Client: What is the target, and where does the binder sit?

Consultant: It is a DUF4054 domain-containing protein from Acinetobacter qingfengensis. The binder, a 66-residue minibinder, lays two helices across a phenylalanine-rich target helix and the loops around it. The structures and binding effects discussed here all come from a model's predictions, not from measurement.

Client: These are the sequences.

Target: MSVNFTNKPNYFFFAQALINFLQGKIQSGVITDSRHSFALATIYETFGQDLAASTANLDGILNIADNYYAGDDPQQKLIEQYRINAESNQIEFIFNEATVNAIKYGAELHAPDPTLYE

Starting binder: SSMSSREQEIEERKRELREYMESLQRAMKAYFEKLGAADSKQGKKVKKIGMTMYNIYAKELKELEQ

Computed backbone of the complex, before any changes:
């Protein structure tokens, strides 16, 4: 019987780093509405990684990050959709506007339970 | 002598957990060395997550070593 691998060791850590980055961009006014794109190199820098050398799987990290939510409603997520374009080395986020506004006014983002990803 | 299938699964899981813990330590070290924000509010959040995952893996490893 094979060993089950449900999560990669660094992805929750990197998901929190990504969320910190996005929250900072919202609070500083760089992100103002529901859509924003970043270079993938910029995203990997938030992990402390160089894009060209990293083995981190961004889809795996985003599978955790897209479950972060504001307030007391787990359905009020920050990231509604994302699209990674490896050819252009870009990621586009589509955000929940109510959540972006809540963060601008000091709402905290909540992580999903890490034991769901062990 | 050869190990049973269950013994092989246990040894593989122990190896996997050690790799996870080492990889997590390297990721945390690289993040804080490069970004320099360990004692900020945001740095404390990232550190808490990293330590939580590390401790989960360490607990499972300890149980398998008994």
């Amino acid at each position: 019987m094979s060993v089950n691998f449900t999560n990669k060791p660094n992805y929750f850590f990197f998901a929190q780093a990504l969320i910190n980055f996005l929250q900072g961009k919202i609070q500083s006014g760089v992100i103002t509405d529901s859509r924003h794109s970043f270079a993938l190199a910029t995203i990997y820098e938030t992990f402390g990684q160089d894009l060209a050398a990293s083995t981190a799987n961004l889809d795996g990290i985003l599978n955790i990050a897209d479950n972060y939510y504001a307030g007391d409603d787990p359905q009020q997520k920050l990231i509604e959709q994302y699209r990674i374009n490896a050819e252009s080395n870009q990621i586009e986020f589509i955000f929940n506007e109510a959540t972006v506004n809540a963060i601008k006014y000091g709402a905290e983002l909540h992580a999903p339970d890490p034991t769901l990803y062990e | 002598s050869s190990m049973s299938s269950r013994e092989q699964e246990i040894e593989e899981r122990k190896r996997e957990l050690r790799e996870y813990m080492e990889s997590l330590q390297r990721a945390m070290k690289a993040y804080f060395e490069k970004l320099g924000a360990a004692d900020s509010k945001q740095g404390k959040k990232v550190k808490k997550i990293g330590m939580t995952m590390y401790n989960i893996y360490a607990k499972e490893l300890k149980e398998l070593e008994q």

Each mutant is made from the best design so far, the baseline, and compared with it. What does K34L do?

Consultant: The binder's K34, in helix 1, rests against target G48. With leucine there, predicted affinity falls, and the model finds no reliable placement for the binder. A flexible, charged side chain may suit this edge of the site better than a branched hydrophobic one.

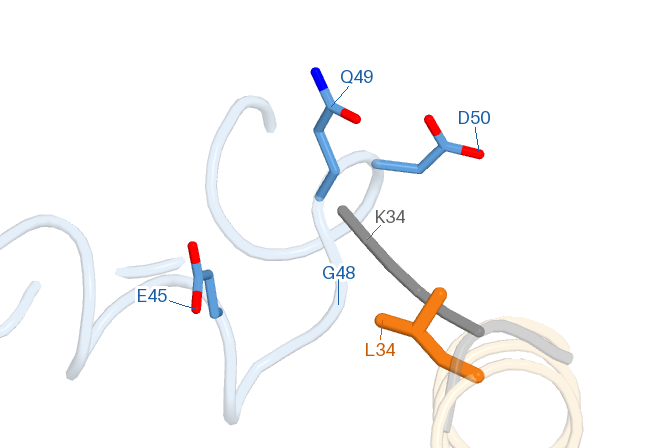
The K34L mutation near target E45, G48 and Q49, with the old side chain gray, the new one orange and target residues blue. Here and below, any dashes link polar atoms that lie close in one sampled model; the discussion ignores those that don't recur across predictions.

Client: What about A27F with Y57W?

Consultant: A27, in helix 1, lies against target N10 and F14, while Y57, in helix 2, touches target P9. The mutant comes out behind in the prediction, with no trustworthy pose. Both side chains grow, so crowding is plausible, but neither can be blamed individually.

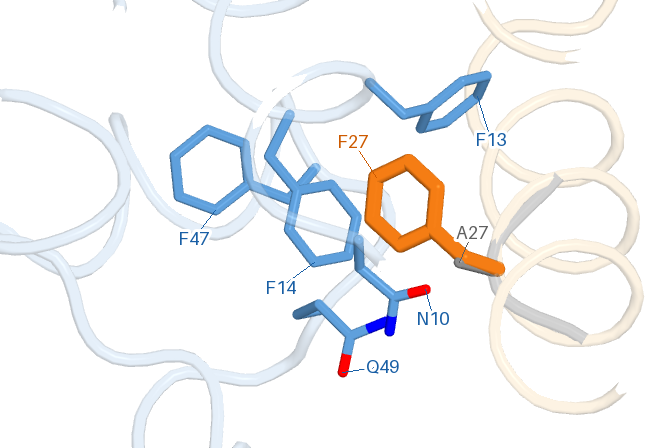
A27F laid onto the earlier design's pose, near target N10, F13 and F14.

Client: And E9D?

Consultant: The binder's E9, early in helix 1, has no lasting contact with the target. Predicted affinity is essentially unchanged. Aspartate keeps the charge and likewise engages nothing, so the starting design remains the baseline.

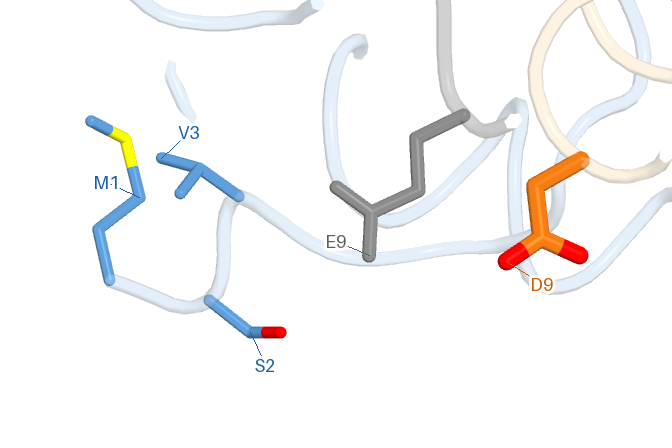
E9D with target M1, S2 and V3.

Client: How does S23N with M53Q fare?

Consultant: S23, in helix 1, only brushes target N10, and M53, in helix 2, grazes target F12 and P114. This mutant is a poorer predicted binder. Its pose is uncertain, so the contacts cannot say which mutation is responsible.

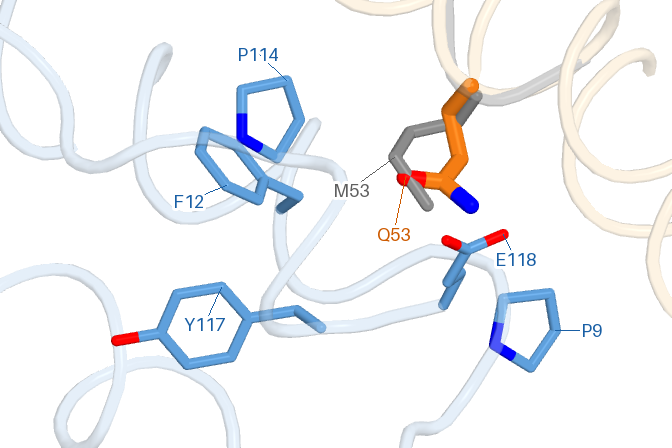
M53Q laid onto the earlier design's pose, near target P9, F12 and P114.

Client: What happens with Q42F and G50E?

Consultant: Both are in helix 2. Q42 leans on target N20 and shares a hydrogen bond with it involving the backbone, while G50 just reaches target F13. The mutant is less likely to bind, by the model, and has no dependable pose. Glutamate may be awkward beside an aromatic ring, or phenylalanine may disturb the polar contact.

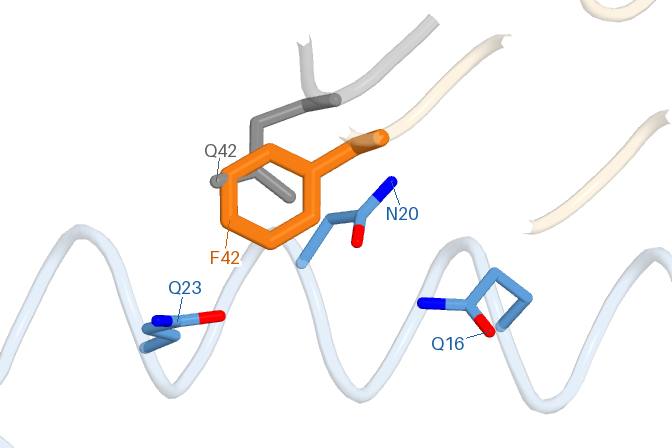
Q42F with target Q16, N20 and Q23.

Client: What about A27N with L35S?

Consultant: A27 touches target N10 and F14, and L35, further along helix 1, has no regular partner on the target. Predicted affinity rises, and this mutant becomes the baseline. N27 lies against target F13, F14 and D50, while S35 stays unengaged. Elsewhere, the binder's K45 gains a salt bridge to target E108, and its M53 settles against target F12. A modest polar side chain plausibly suits position 27, where aromatic and polar surfaces meet, though the mutations are not separated.

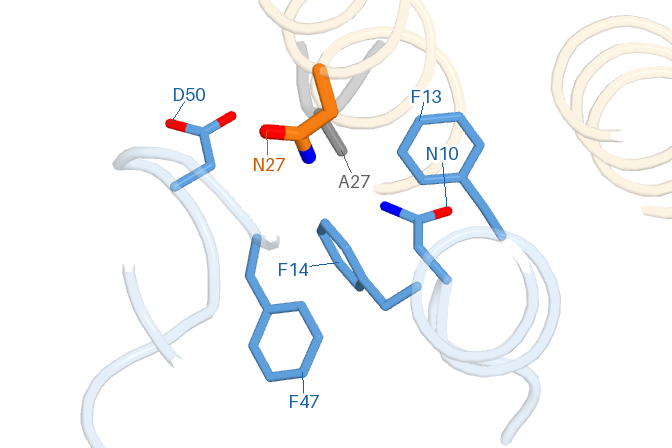
A27N with target N10, F13, F14 and D50.

Client: And M53D alone?

Consultant: M53 now sits against target F12 and P114. Predicted affinity falls sharply, and the model cannot place the binder with confidence. In this baseline, aspartate probably gives up hydrophobic packing and brings in a charge that finds no adequate partner.

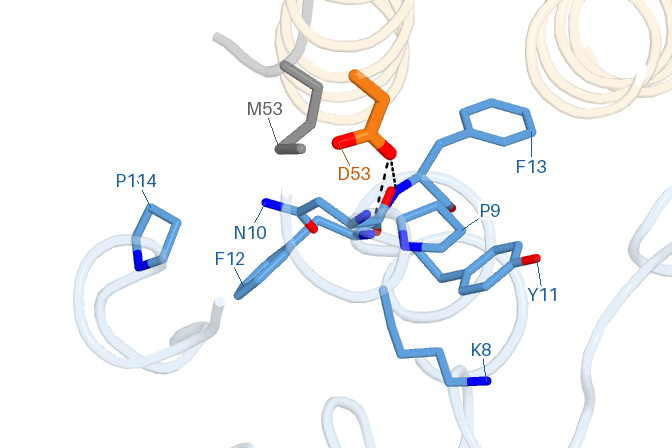
M53D with target N10, Y11, F12, F13 and P114.

Client: What does E9K do?

Consultant: E9 still has no consistent target contact. The mutant comes out level in the prediction and is not kept. Lysine finds no partner either. Since both shortening and charge reversal are tolerated, this position appears to lie outside the working interface.

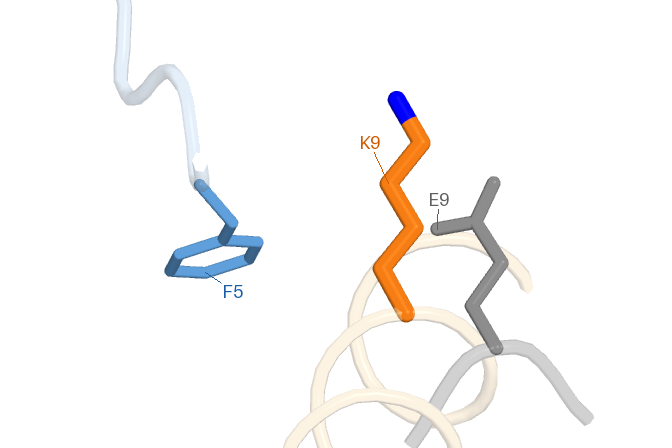
E9K with target F5.

Client: How about K34Q with Y57N?

Consultant: In this baseline, K34 skims target E45, and Y57 hydrogen-bonds to the backbone of target K8. The mutant is about as likely to bind, by the model, so the baseline stands. Q34 brushes target E45 and G48, while N57 loses touch. The binder's K45 loses its salt bridge, but its Y20 and N27 engage target N10, and its T52 meets target P114. These gains and losses may cancel.

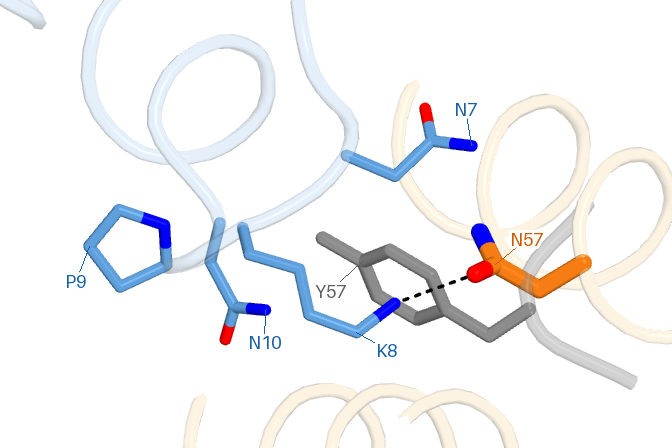
Y57N with target K8, P9 and N10.

Client: What about V46M?

Consultant: V46, in helix 2, sits against target F13 and Q16. The mutant is a better predicted binder and takes over as the baseline. M46 keeps those contacts and extends to target A17, while the binder's I49 now meets target F13. Methionine's longer, flexible side chain probably fills the space along the target helix more fully. The predicted gain comes even though the binder's K45 loses its salt bridge to target E108.

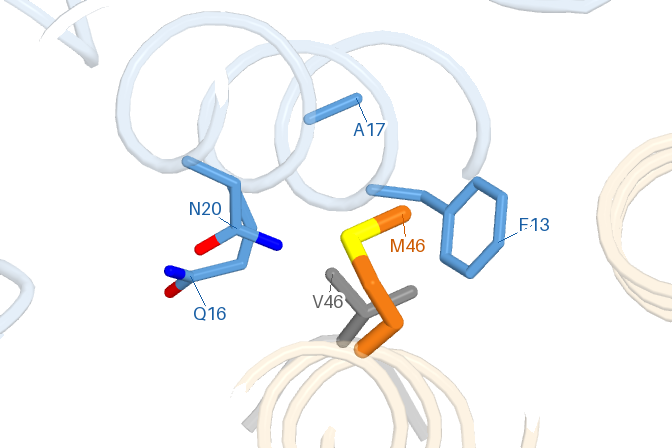
V46M with target F13, Q16 and A17.

Client: What happens with M3S and M53Q?

Consultant: M3, in the binder's opening loop, has no stable target contact, and M53 touches target F12 and P114. This mutant comes out far behind in the prediction. S3 remains free, while Q53 hydrogen-bonds to the backbone of target N10, F12 and F13 and lies against N10, Y11 and F12. The binder's T52 gains target P114, and its Y20 loses target K8. Those contacts do not explain so large a drop, and they show that added hydrogen bonds need not mean stronger predicted binding.

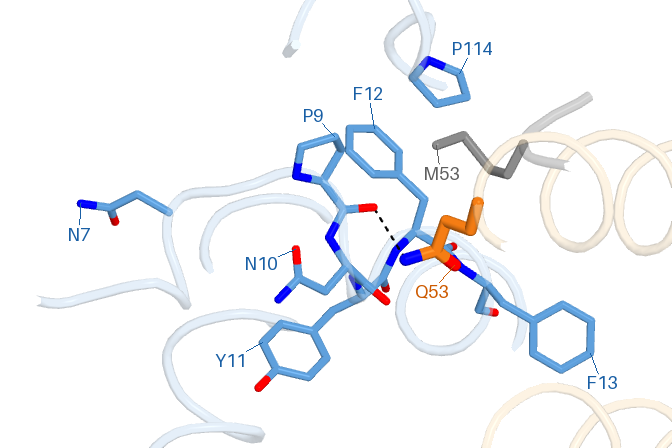
M53Q with target N10, Y11, F12 and F13.

Client: And K45P with M46V?

Consultant: K45, in helix 2, rests on target Q16 and hydrogen-bonds to the backbone of target L109. M46 covers target F13, Q16 and A17. Predicted affinity falls steeply. P45 keeps only Q16, and V46 no longer reaches A17. The binder's K41 loses a salt bridge to target E108, its Q42 loses packing with target N20, and its Y20 leaves target K8. Returning to valine undoes an earlier gain, and proline, which lacks a backbone NH, probably distorts the helix too.

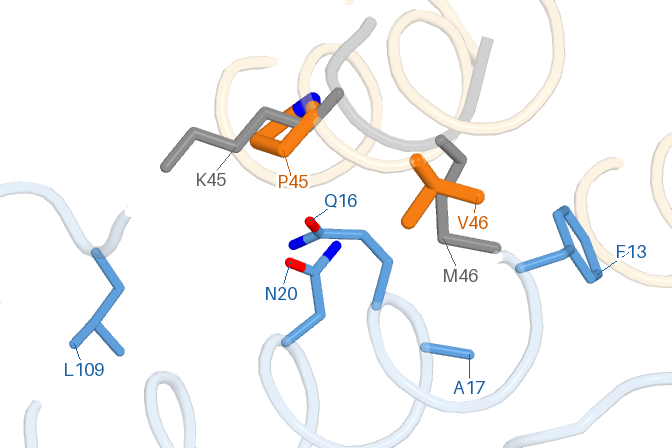
K45P and M46V with target F13, Q16, A17 and L109.

Client: What about I49A with M53D?

Consultant: I49, in helix 2, lies against target F12, F13 and Q16, and M53, a turn along, against target F12 and P114. The pair comes out ahead in the prediction and becomes the baseline. A49 keeps F12 and Q16. D53 touches target N10 and F12 and hydrogen-bonds to the backbone of Y11, F12 and F13. The binder's R13 also engages target T6, and its L24 bonds with target N10, although its Y20, S23 and I56 give up contacts.

Target Y11 begins a helix, where free backbone NH groups welcome a carboxylate. Aspartate is a much poorer predicted choice in the earlier baseline with I49, so trimming that neighbor may let it reach this cap. That is an inference, since I49A is never tried alone and position 46 also differs between the baselines.

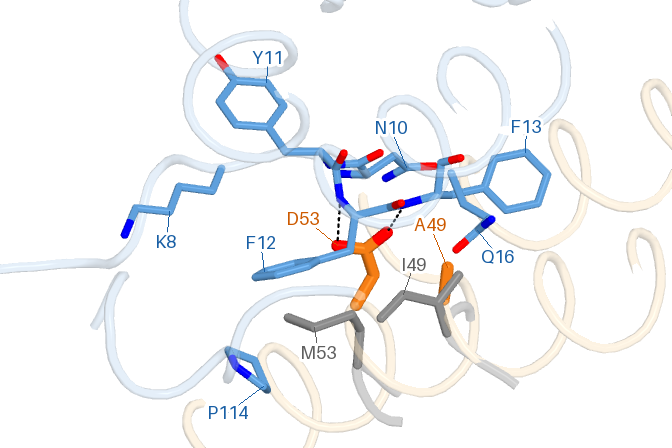
M53D and I49A with target N10, Y11, F12, F13 and Q16.

Client: How does N27Q with Q42N fare?

Consultant: N27 hydrogen-bonds to target N10 and touches F13 and F14, while Q42 packs and bonds with target N20. Predicted affinity holds roughly steady, and neither mutation is kept. Q27 retains only F14, and N42 touches N20 without the hydrogen bond. The binder's L24 loses target N10 and its R13 loses packing with target T6, while its D53 gains packing with target Y11. Both positions seem to tolerate a slightly different amide length.

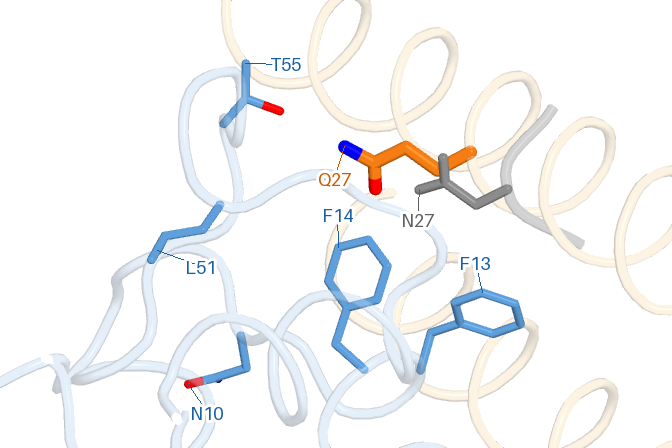
N27Q with target N10, F13 and F14.

Client: What about N27G with I56F?

Consultant: N27 has those same contacts, and I56, in helix 2, rests on target F12. The mutant is less likely to bind, by the model. F56 spreads over target F12, P114, Y117 and E118, but G27 only grazes target F13 and L51. Again, the binder's L24 loses target N10 and its R13 loses packing with target T6. Glycine removes a side chain and tends to loosen helices, which may outweigh the added packing, though phenylalanine could itself be at fault.

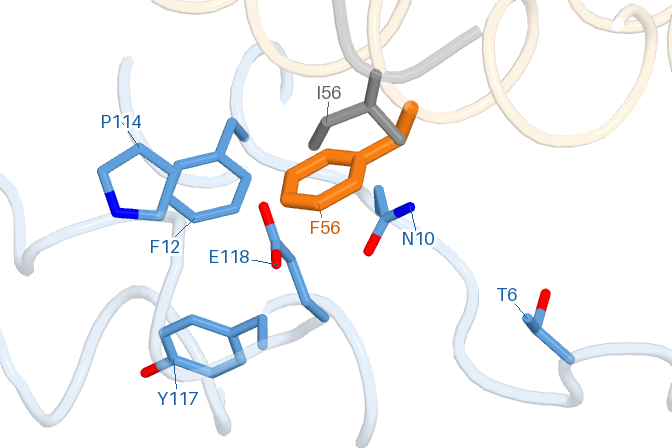
I56F with target F12, P114, Y117 and E118.

Client: And Y20D with S35H?

Consultant: Both are in helix 1, where Y20 lies against target P9 and S35 has no steady partner. Predicted affinity rises, making this the baseline. D20 keeps P9 and adds a hydrogen bond with target N10 that involves the backbone. H35 reaches target T46, resting against it and hydrogen-bonding to its backbone. Histidine probably spans a gap that serine cannot, but either mutation could supply the gain.

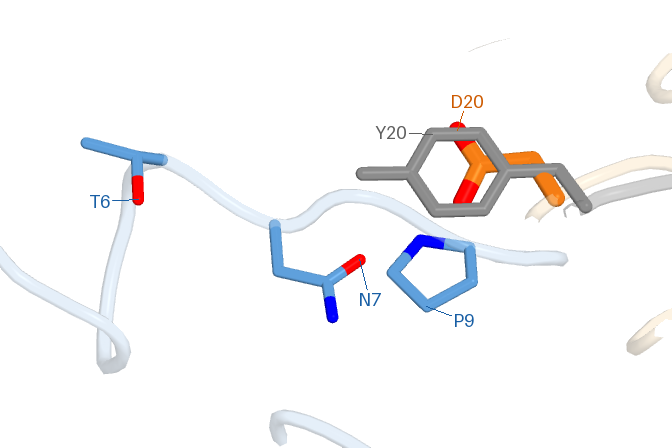
Y20D with target T6, N7 and P9.

Client: Which design is best overall?

Consultant: That last mutant, which carries Y20D, A27N, L35H, V46M, I49A and M53D relative to the start. It is a far better predicted binder than the starting design, and the model is confident of its interface.

Final binder: SSMSSREQEIEERKRELREDMESLQRNMKAYFEKHGAADSKQGKKMKKAGMTDYNIYAKELKELEQ

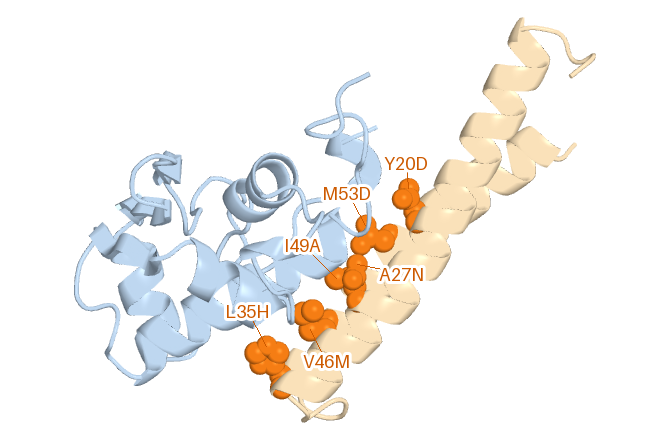
The whole final complex, with the target pale blue, the binder pale orange and side chains that differ from the start as orange spheres.

Client: So what does this target want from a binder?

Consultant: The predictions favor hydrophobic cover for target F13 and A17, supplied by the binder's L24, M28, Y31 and M46, with methionine preferred over valine at 46. The binder's T52 and I56 cover target F12. Aspartate at binder position 53 is favored for capping the target helix, but only in designs that also have the small A49.

Around that core, the predictions favor polar partners. The binder's D20, S23, N27 and Y57 hydrogen-bond with target N10, its H35 with T46 and its Q42 with N20, while its K45 reaches target E108 and L109. Binder position 9 appears indifferent.

They disfavor leucine at binder position 34, and aspartate or glutamine at 53 while I49 remains. Proline at 45, glycine or phenylalanine at 27, and phenylalanine at 42 or glutamate at 50 also look risky, though each is seen only alongside another mutation.